# Tuning an antibody against a coral PARP domain

The target is a PARP catalytic domain-containing protein from stony corals (Scleractinia).

Target sequence: MKGGHQYHRPYGWNRIALKVVRKFGYNEWLGPNGIRTEGAPNEWAVSYHGTAIENADKIIKEGYKPGPRAAYGKGIYSSPNIEMVENHYAQQFDHKGKRYLIAFQNRVNPDRIKIISAEKTGVGADYWLTQKGEIRPYGVLIKEVK

Starting antibody Fv, numbered sequentially along each chain: VH: QVQLQESGPGLVKPSETLSLTCTVSGGSISNSSYYWGWIRQPPGKGLEWIGSINYKGATSYNPSLKSRVTISVDTSKNQFSLKMNSMTAADTAVYYCARLRLEAEDPDYFALIQYFDYWGQGTLVTVSS VL: QSALTQPPSVSGAPGQRVAISCTGSSANIGDGNYVHWYQQLPRTAPKLLIYGNNKRPSGVPDRFSGSQSGTSASLVITGLQPEDEADYFCQSDDYTEGRKVFGTGTKVTVL

Co-folded model of the target and the binder:
């Protein structure tokens, strides 16, 4: 559990940590003792966001921005379900003769999540809708497609 | 080429349960990219979505029908099925199975396009004593 | 009883342009929702014609086009052919109720 929500560990993915402290200031949203403090009152939840490789650098440098399409309301969409993100949102890319998937692992303010239930999404997983500043990327996930 | 074929009884008595099966050929139902749906069309009228299921059993139902509908999947037979309880004359319709394709237009914004790309031929179900 | 509204019928002579409207609400046609179109020839199953507002699957002639603006969508057939005589249905998702909704249907008659 992270920030009061089930933590879906990204099994099968390799994670490259972002420098969260430098980019987003003090780490209070990750817990009072830094990046990983389970059960802390201010600990943020974990979600995932698929991306194309050509967009990953922009997200790292500029953070997330609300998209032009807003079926469930304007804001930044993500999901706690890494399998759903892998199946539908993570884009493939080629690197040195191998194929990979890329996704972001995020920390999300649990007090500011609008949850769209799996029943309404129709894709077998919840969507999490947040506003700018309430979701921050903290890891890049890479998985080889065999 | 993927093909879908409905099977089941064409006549159901009032208050009884309809049971239909859709057999998928030319492709596997065990594919994370697709859902499998049921749609009906009363004679001379429009289309009504009943519900959809994926190969892992995750379902989505039309809220107006949810209390009497069950959709199931059998990956070993490459089939999915519809049960509808408490049939009435208003349920007389052609019943279609169809493949629902899920396609990310822009993964960065969770813009997911969901549309029925292949349909079965349909089977007429008449509810009559 | 949520259905998208379409005119019951439209007609045109061969070679003419016809347009079919599909009117909904912000909950089913609007930002973040996609409109799809299906062609149903007499006594046959529906067939995908347009998806994602304006995309044509392989094998659909370019005289069919779709668009979406506000809470409405439109299917346009240019250069109308006798084989275009069919019923046409729009479809979207209603995100407030979590259901897929179809339009009331439009019969296209080629004169």

None of these antibodies has been made or tested; all structures and binding effects are predictions.

## The light-chain loops and the middle of CDR-H3

Trial 1 makes light-chain T96D in CDR-L3, where the threonine only grazes target K120. Where does the variant stand against the starting design?

Result: About level in predicted binding, so the start remains the current lead. The aspartate stays at the fringe of target K120, apparently too peripheral to form a salt bridge.

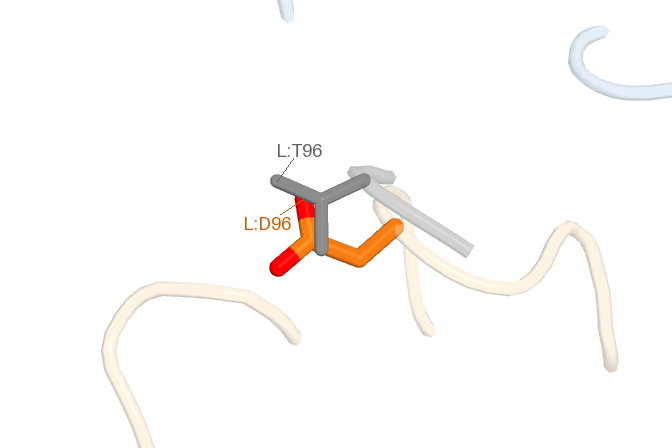
Light-chain T96D, with the old side chain gray and the new one orange; target residues, blue in close-ups, are too distant to appear here. In every panel, a dashed line is a polar contact in that particular model; some don't hold up in repeat predictions, and the text doesn't count them.

Trial 2 makes heavy-chain D108H + Q114N in CDR-H3. D108 hydrogen-bonds to target T51 and N55 and, through its backbone, to H49, while Q114 brushes target T121, G122 and V123. Which is predicted to bind more tightly, the variant or the current lead?

Result: The current lead. The variant cannot be placed reliably on the target. A bulkier histidine may disrupt the aspartate's hydrogen bonds, but either mutation could be responsible.

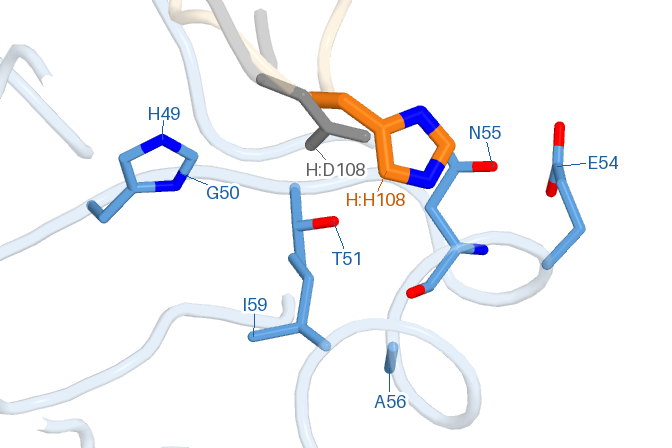
Heavy-chain D108H, laid onto the earlier design's pose, near target H49, T51 and N55.

Trial 3 makes light-chain D31S in CDR-L1, where the aspartate sits at the edge of target A70 and A71. True or false: this costs some binding?

Result: False; predicted binding improves, and D31S is carried forward. The serine itself makes little contact, but neighboring light-chain G32 gains a backbone hydrogen bond to target R69. An uncharged residue may let the loop settle more comfortably.

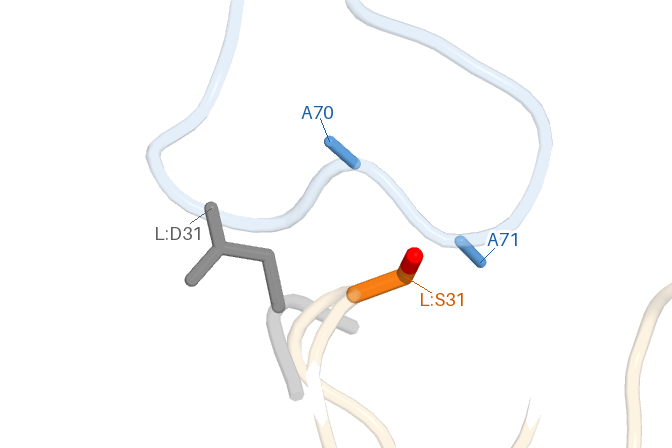
Light-chain D31S beside target A70 and A71.

Trial 4 makes heavy-chain D108N + Q114T. D108 still hydrogen-bonds to target H49, T51 and N55, and Q114 skims target T121 and V123. Would this pair make binding worse or better?

Result: Far worse, by prediction, and no dependable pose emerges. Asparagine keeps aspartate's shape but drops the charge and turns a hydrogen-bond acceptor into a donor. That suggests the site prefers a carboxylate, although Q114T may share the blame.

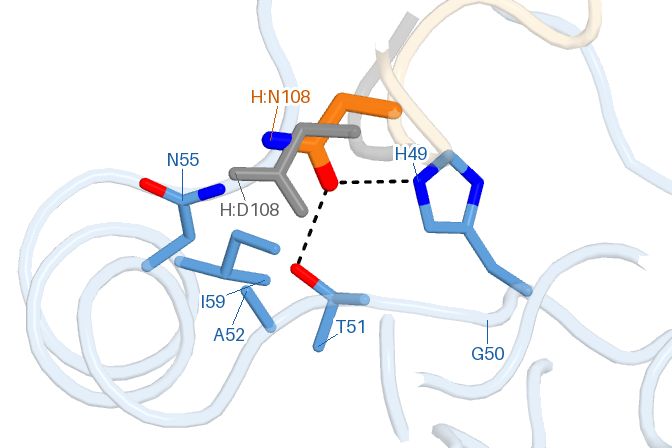
Heavy-chain D108N among target H49, T51 and N55.

Trial 5 makes heavy-chain P107W, replacing a CDR-H3 proline that rests against target Y89 and Q91. Where does this variant stand against the current lead?

Result: Far behind in modelled binding, with its placement uncertain. Proline is compact and restrains the backbone, so tryptophan could both crowd the site and change the loop's shape.

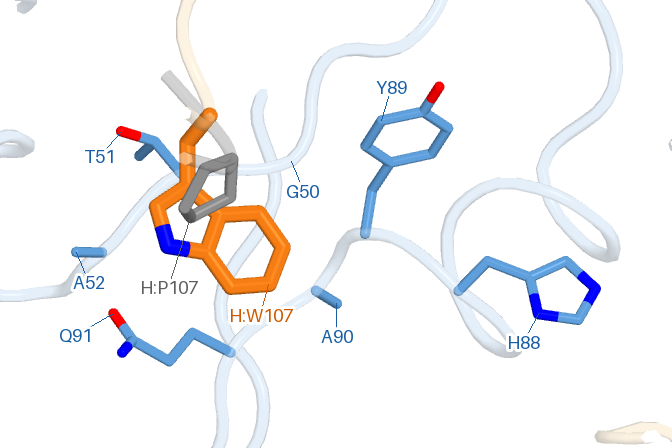
Heavy-chain P107W near target G50, T51, Y89 and Q91.

## Around the target's T121 to G124 stretch

Trial 6 makes heavy-chain A58T in CDR-H2, where the alanine scarcely reaches target G124. Which binds more tightly, the variant or the current lead?

Result: Neither; the predictions look equivalent, and alanine stays. Threonine is just as marginal at target G124, and heavy-chain Y35 loses its hydrogen bond to that residue's backbone, apparently at little cost.

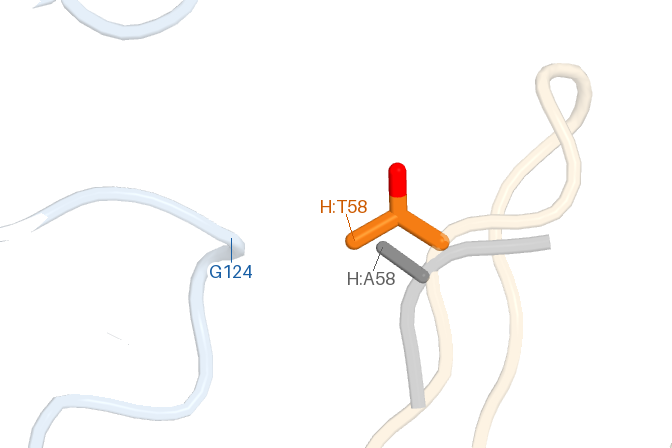
Heavy-chain A58T beside target G124.

Trial 7 makes heavy-chain L102M in CDR-H3, where the leucine lies against target H88 and V123. True or false: the swap weakens binding?

Result: False; predicted binding is retained, though without a gain the leucine stays. Methionine touches the same residues, as suits a similarly sized hydrophobic side chain. Elsewhere, heavy-chain S32 loses its packing against target N87.

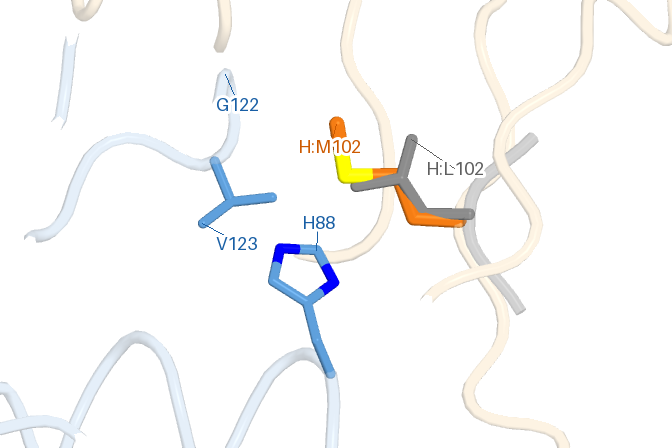
Heavy-chain L102M with target H88, G122 and V123.

Trial 8 makes heavy-chain Q114R, replacing the glutamine that only brushes target T121 and V123. Would binding be worse or better?

Result: Better, as computed, and Q114R joins the current lead. Arginine hydrogen-bonds to target Y127 and the backbone of T121, while heavy-chain L102 loses its packing with target V123. The longer side chain probably reaches acceptors that glutamine cannot. No salt bridge is involved: arginine is also a versatile hydrogen-bond donor.

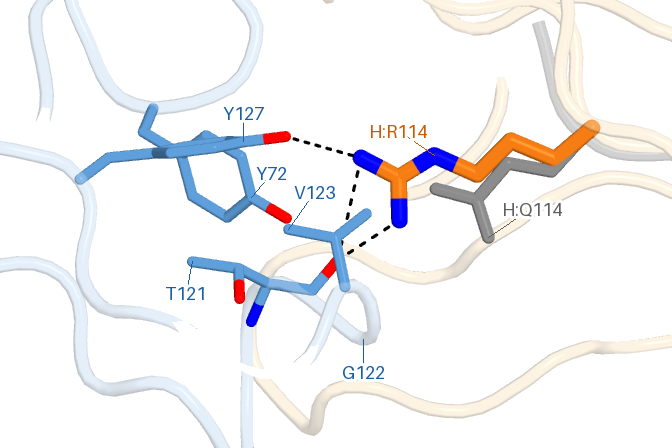
Heavy-chain Q114R with target Y72, T121, V123 and Y127.

## The target's R69 loop and aromatic patch

Trial 9 makes light-chain N53D + Y95T. N53, in CDR-L2, hardly contacts target R69, while Y95, in CDR-L3, leans on target A71 and Y72. Where does the pair stand against the current lead?

Result: About level in predicted binding, and neither is kept. D53 forms a salt bridge with target R69, and T95 hydrogen-bonds to the backbone of target A71 while touching Y72. Light-chain S31 also gains a backbone-to-backbone hydrogen bond with target A71. Lost aromatic packing, or the cost of stripping water from polar groups, may offset these additions.

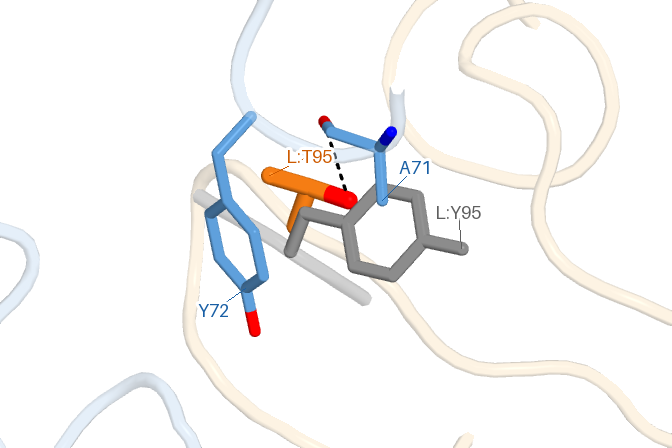
Light-chain Y95T beside target A71 and Y72.

Trial 10 makes heavy-chain F110Q in CDR-H3. The phenylalanine nestles among target Y77, S78, S79, Y89 and Y127. Which is expected to bind more tightly, the variant or the current lead?

Result: The current lead, by a wide margin. The variant has no trustworthy pose. A tyrosine-lined pocket suits a flat, nonpolar ring, and a flexible, polar glutamine probably fills it poorly.

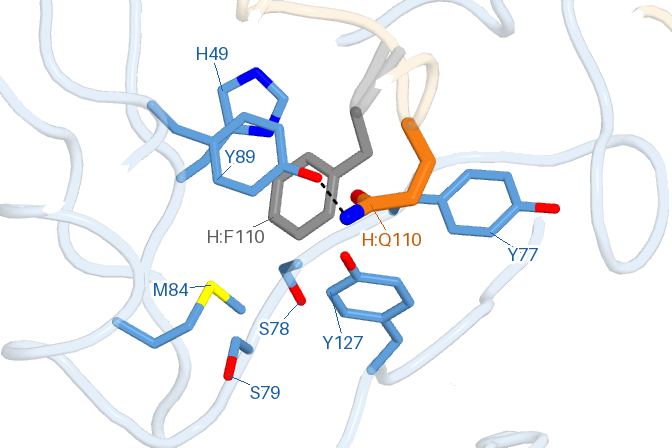
Heavy-chain F110Q among target Y77, S78, S79, Y89 and Y127.

Trial 11 makes heavy-chain L102Y, where the leucine now packs only against target H88. True or false: some binding is lost?

Result: False; modelled binding holds about steady, and the current lead is unchanged. Tyrosine spans target H88, G122 and V123 and hydrogen-bonds to the G122 backbone. The contacts do not explain why this brings no gain, but methionine's similar outcome suggests a tolerant position.

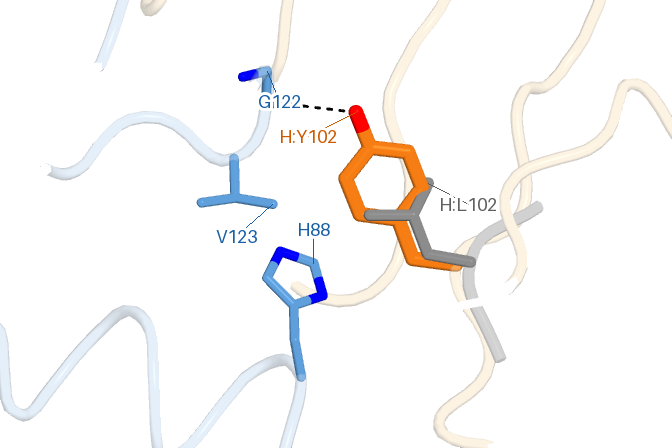
Heavy-chain L102Y with target H88, G122 and V123.

Trial 12 makes light-chain Y34F in CDR-L1. The tyrosine both lies against target R69 and hydrogen-bonds to it. Would removing its hydroxyl make binding worse or better?

Result: Neither, according to the prediction, so tyrosine stays. Phenylalanine keeps the packing without the hydrogen bond, and light-chain S31 again gains its backbone bond with target A71. The hydroxyl seems dispensable, unless that new bond is compensating.

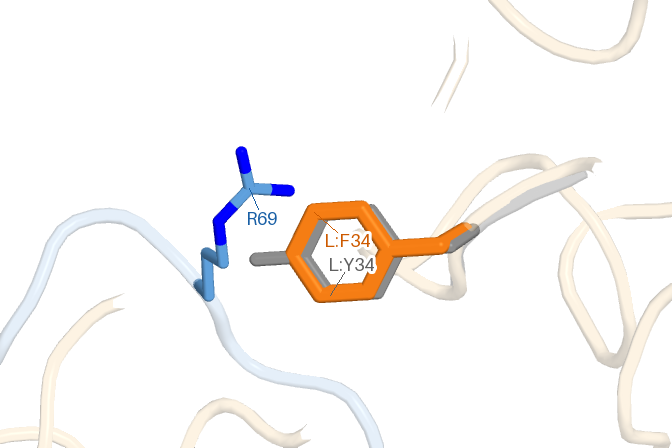
Light-chain Y34F against target R69.

## The target's helices and the A71 edge

Trial 13 combines heavy-chain S32R + light-chain Y95S. S32, in CDR-H1, touches and hydrogen-bonds to target N87, while Y95 rests on target A71 and Y72. Where does this variant stand against the current lead?

Result: Far ahead in predicted binding, and both mutations are carried forward. R32 keeps the contacts with target N87 and adds salt bridges to E83 and E86. S95 still packs against target A71 and Y72 and now hydrogen-bonds to the A71 backbone.

Elsewhere, heavy-chain Y55 gains a hydrogen bond to target E83, heavy-chain D108 packs against target T51, and light-chain S31 makes its backbone bond with target A71. Matching a positive charge to an acidic helix is a plausible source of the gain, but neither mutation is tried alone, so the credit belongs to the pair.

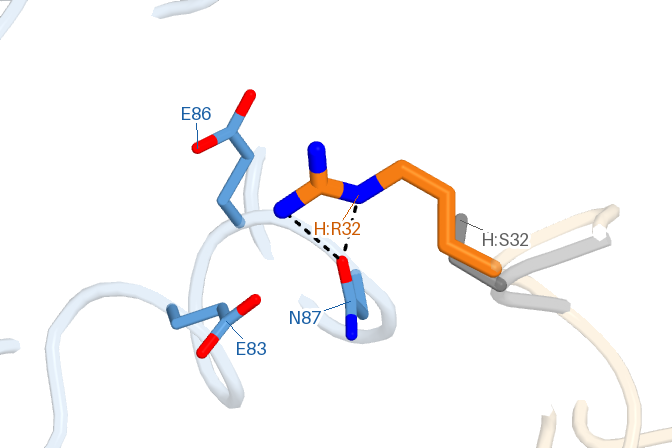
Heavy-chain S32R with target E83, E86 and N87.

Trial 14 makes heavy-chain R114Q, reverting the arginine that hydrogen-bonds to target Y127 and the T121 backbone. Which is predicted to bind more tightly, the variant or the current lead?

Result: The current lead. Glutamine loses those bonds and merely grazes target T121 and V123. Heavy-chain L102 and A111 gain packing against target V123 and R69, respectively, but apparently not enough to compensate. This agrees with trial 8 in pointing to arginine's reach.

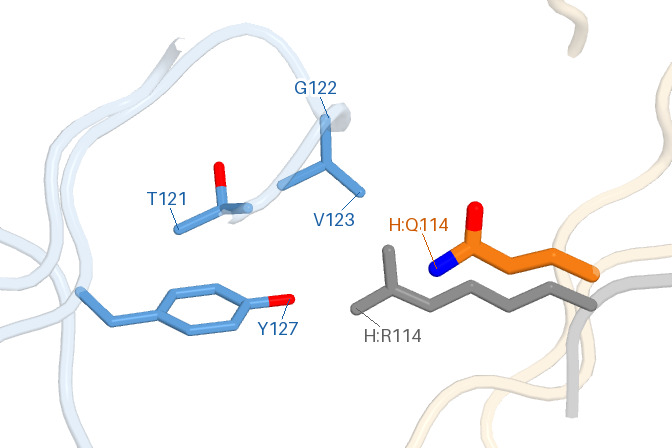
Heavy-chain R114Q with target T121, V123 and Y127.

Trial 15 makes light-chain S31N. The serine now sits against target A71, with a hydrogen bond joining their backbones. True or false: this mutation costs binding?

Result: False; computed binding is about the same, and serine stays. Asparagine also touches target A71 and hydrogen-bonds to its backbone, suggesting that either small, neutral polar residue will serve.

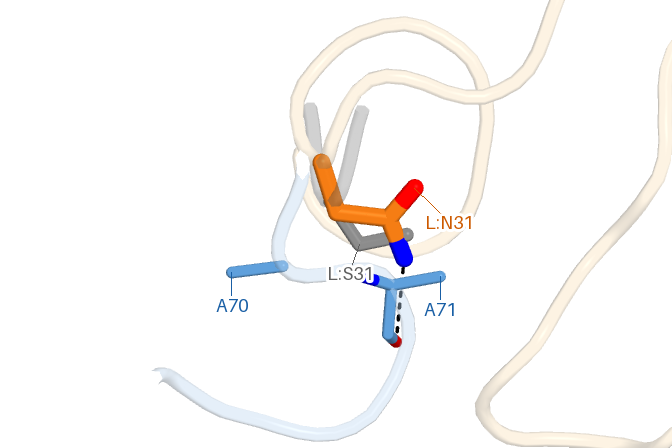
Light-chain S31N beside target A70 and A71.

Trial 16 makes light-chain S95R + G98Y in CDR-L3. S95 contacts target A71 and Y72 and hydrogen-bonds to the A71 backbone, while G98 is at the fringe of target E119 and K120. Would these larger side chains make binding worse or better?

Result: Worse, by prediction, so neither is kept. R95 holds on to target A71 but loses Y72. Y98 meets target K120, and heavy-chain Y109 gains packing with target R69. However, packing is lost between heavy-chain D108 and target T51, heavy-chain F110 and target H49, and light-chain S31 and target A71. Added bulk or the loss of glycine's flexibility may shift the antibody, though the two mutations cannot be separated.

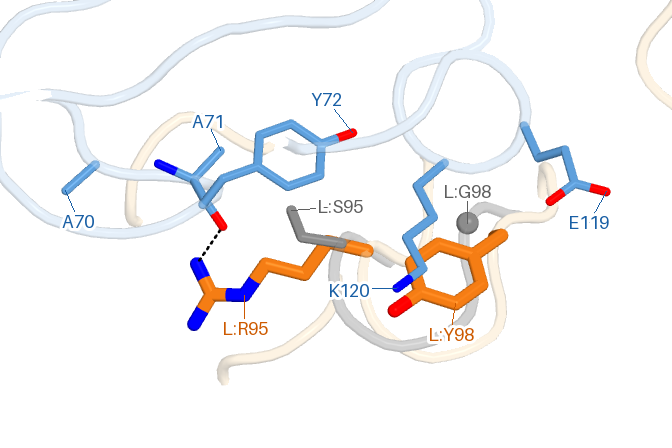
Light-chain S95R + G98Y with target A71, Y72, E119 and K120.

## The whole interface

The best design comes from trial 13 and carries heavy-chain S32R + Q114R and light-chain D31S + Y95S. It is predicted to bind far better than the start, with moderate confidence in the modelled interface.

Final sequence: VH: QVQLQESGPGLVKPSETLSLTCTVSGGSISNRSYYWGWIRQPPGKGLEWIGSINYKGATSYNPSLKSRVTISVDTSKNQFSLKMNSMTAADTAVYYCARLRLEAEDPDYFALIRYFDYWGQGTLVTVSS VL: QSALTQPPSVSGAPGQRVAISCTGSSANIGSGNYVHWYQQLPRTAPKLLIYGNNKRPSGVPDRFSGSQSGTSASLVITGLQPEDEADYFCQSDDSTEGRKVFGTGTKVTVL

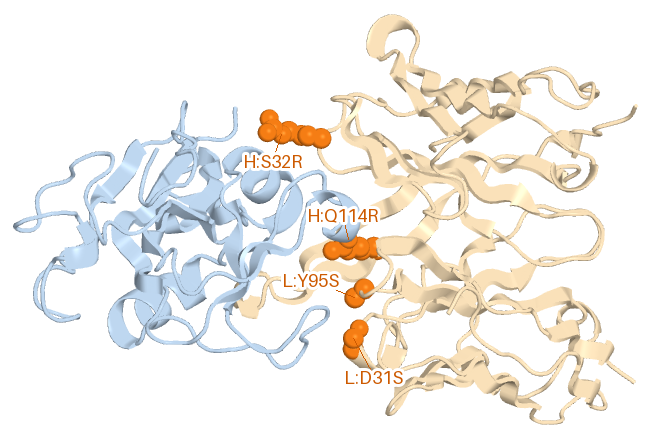
The final complex, with the target pale blue, the antibody pale orange and side chains that differ from the start as orange spheres.

The predictions favor an intact CDR-H3 core: a compact proline at heavy-chain 107, an aromatic ring at 110 among the target's tyrosines, and probably aspartate at 108 facing target T51 and N55. Around that core, they favor a long hydrogen-bond donor, arginine, at heavy-chain 114 and a small, neutral polar residue at light-chain 31. They also favor arginine at heavy-chain 32, facing target E83 and E86, in combination with serine at light-chain 95.

Heavy-chain 58 and 102 and light-chain 34 and 96 accept the substitutions tried without predicted benefit, even when contacts are added. The changes to avoid, as modelled, are bulk at heavy-chain 107, a polar replacement for heavy-chain F110, and enlarging light-chain 95 and 98 together. Replacing heavy-chain D108 also looks risky, though that evidence comes only from paired mutations.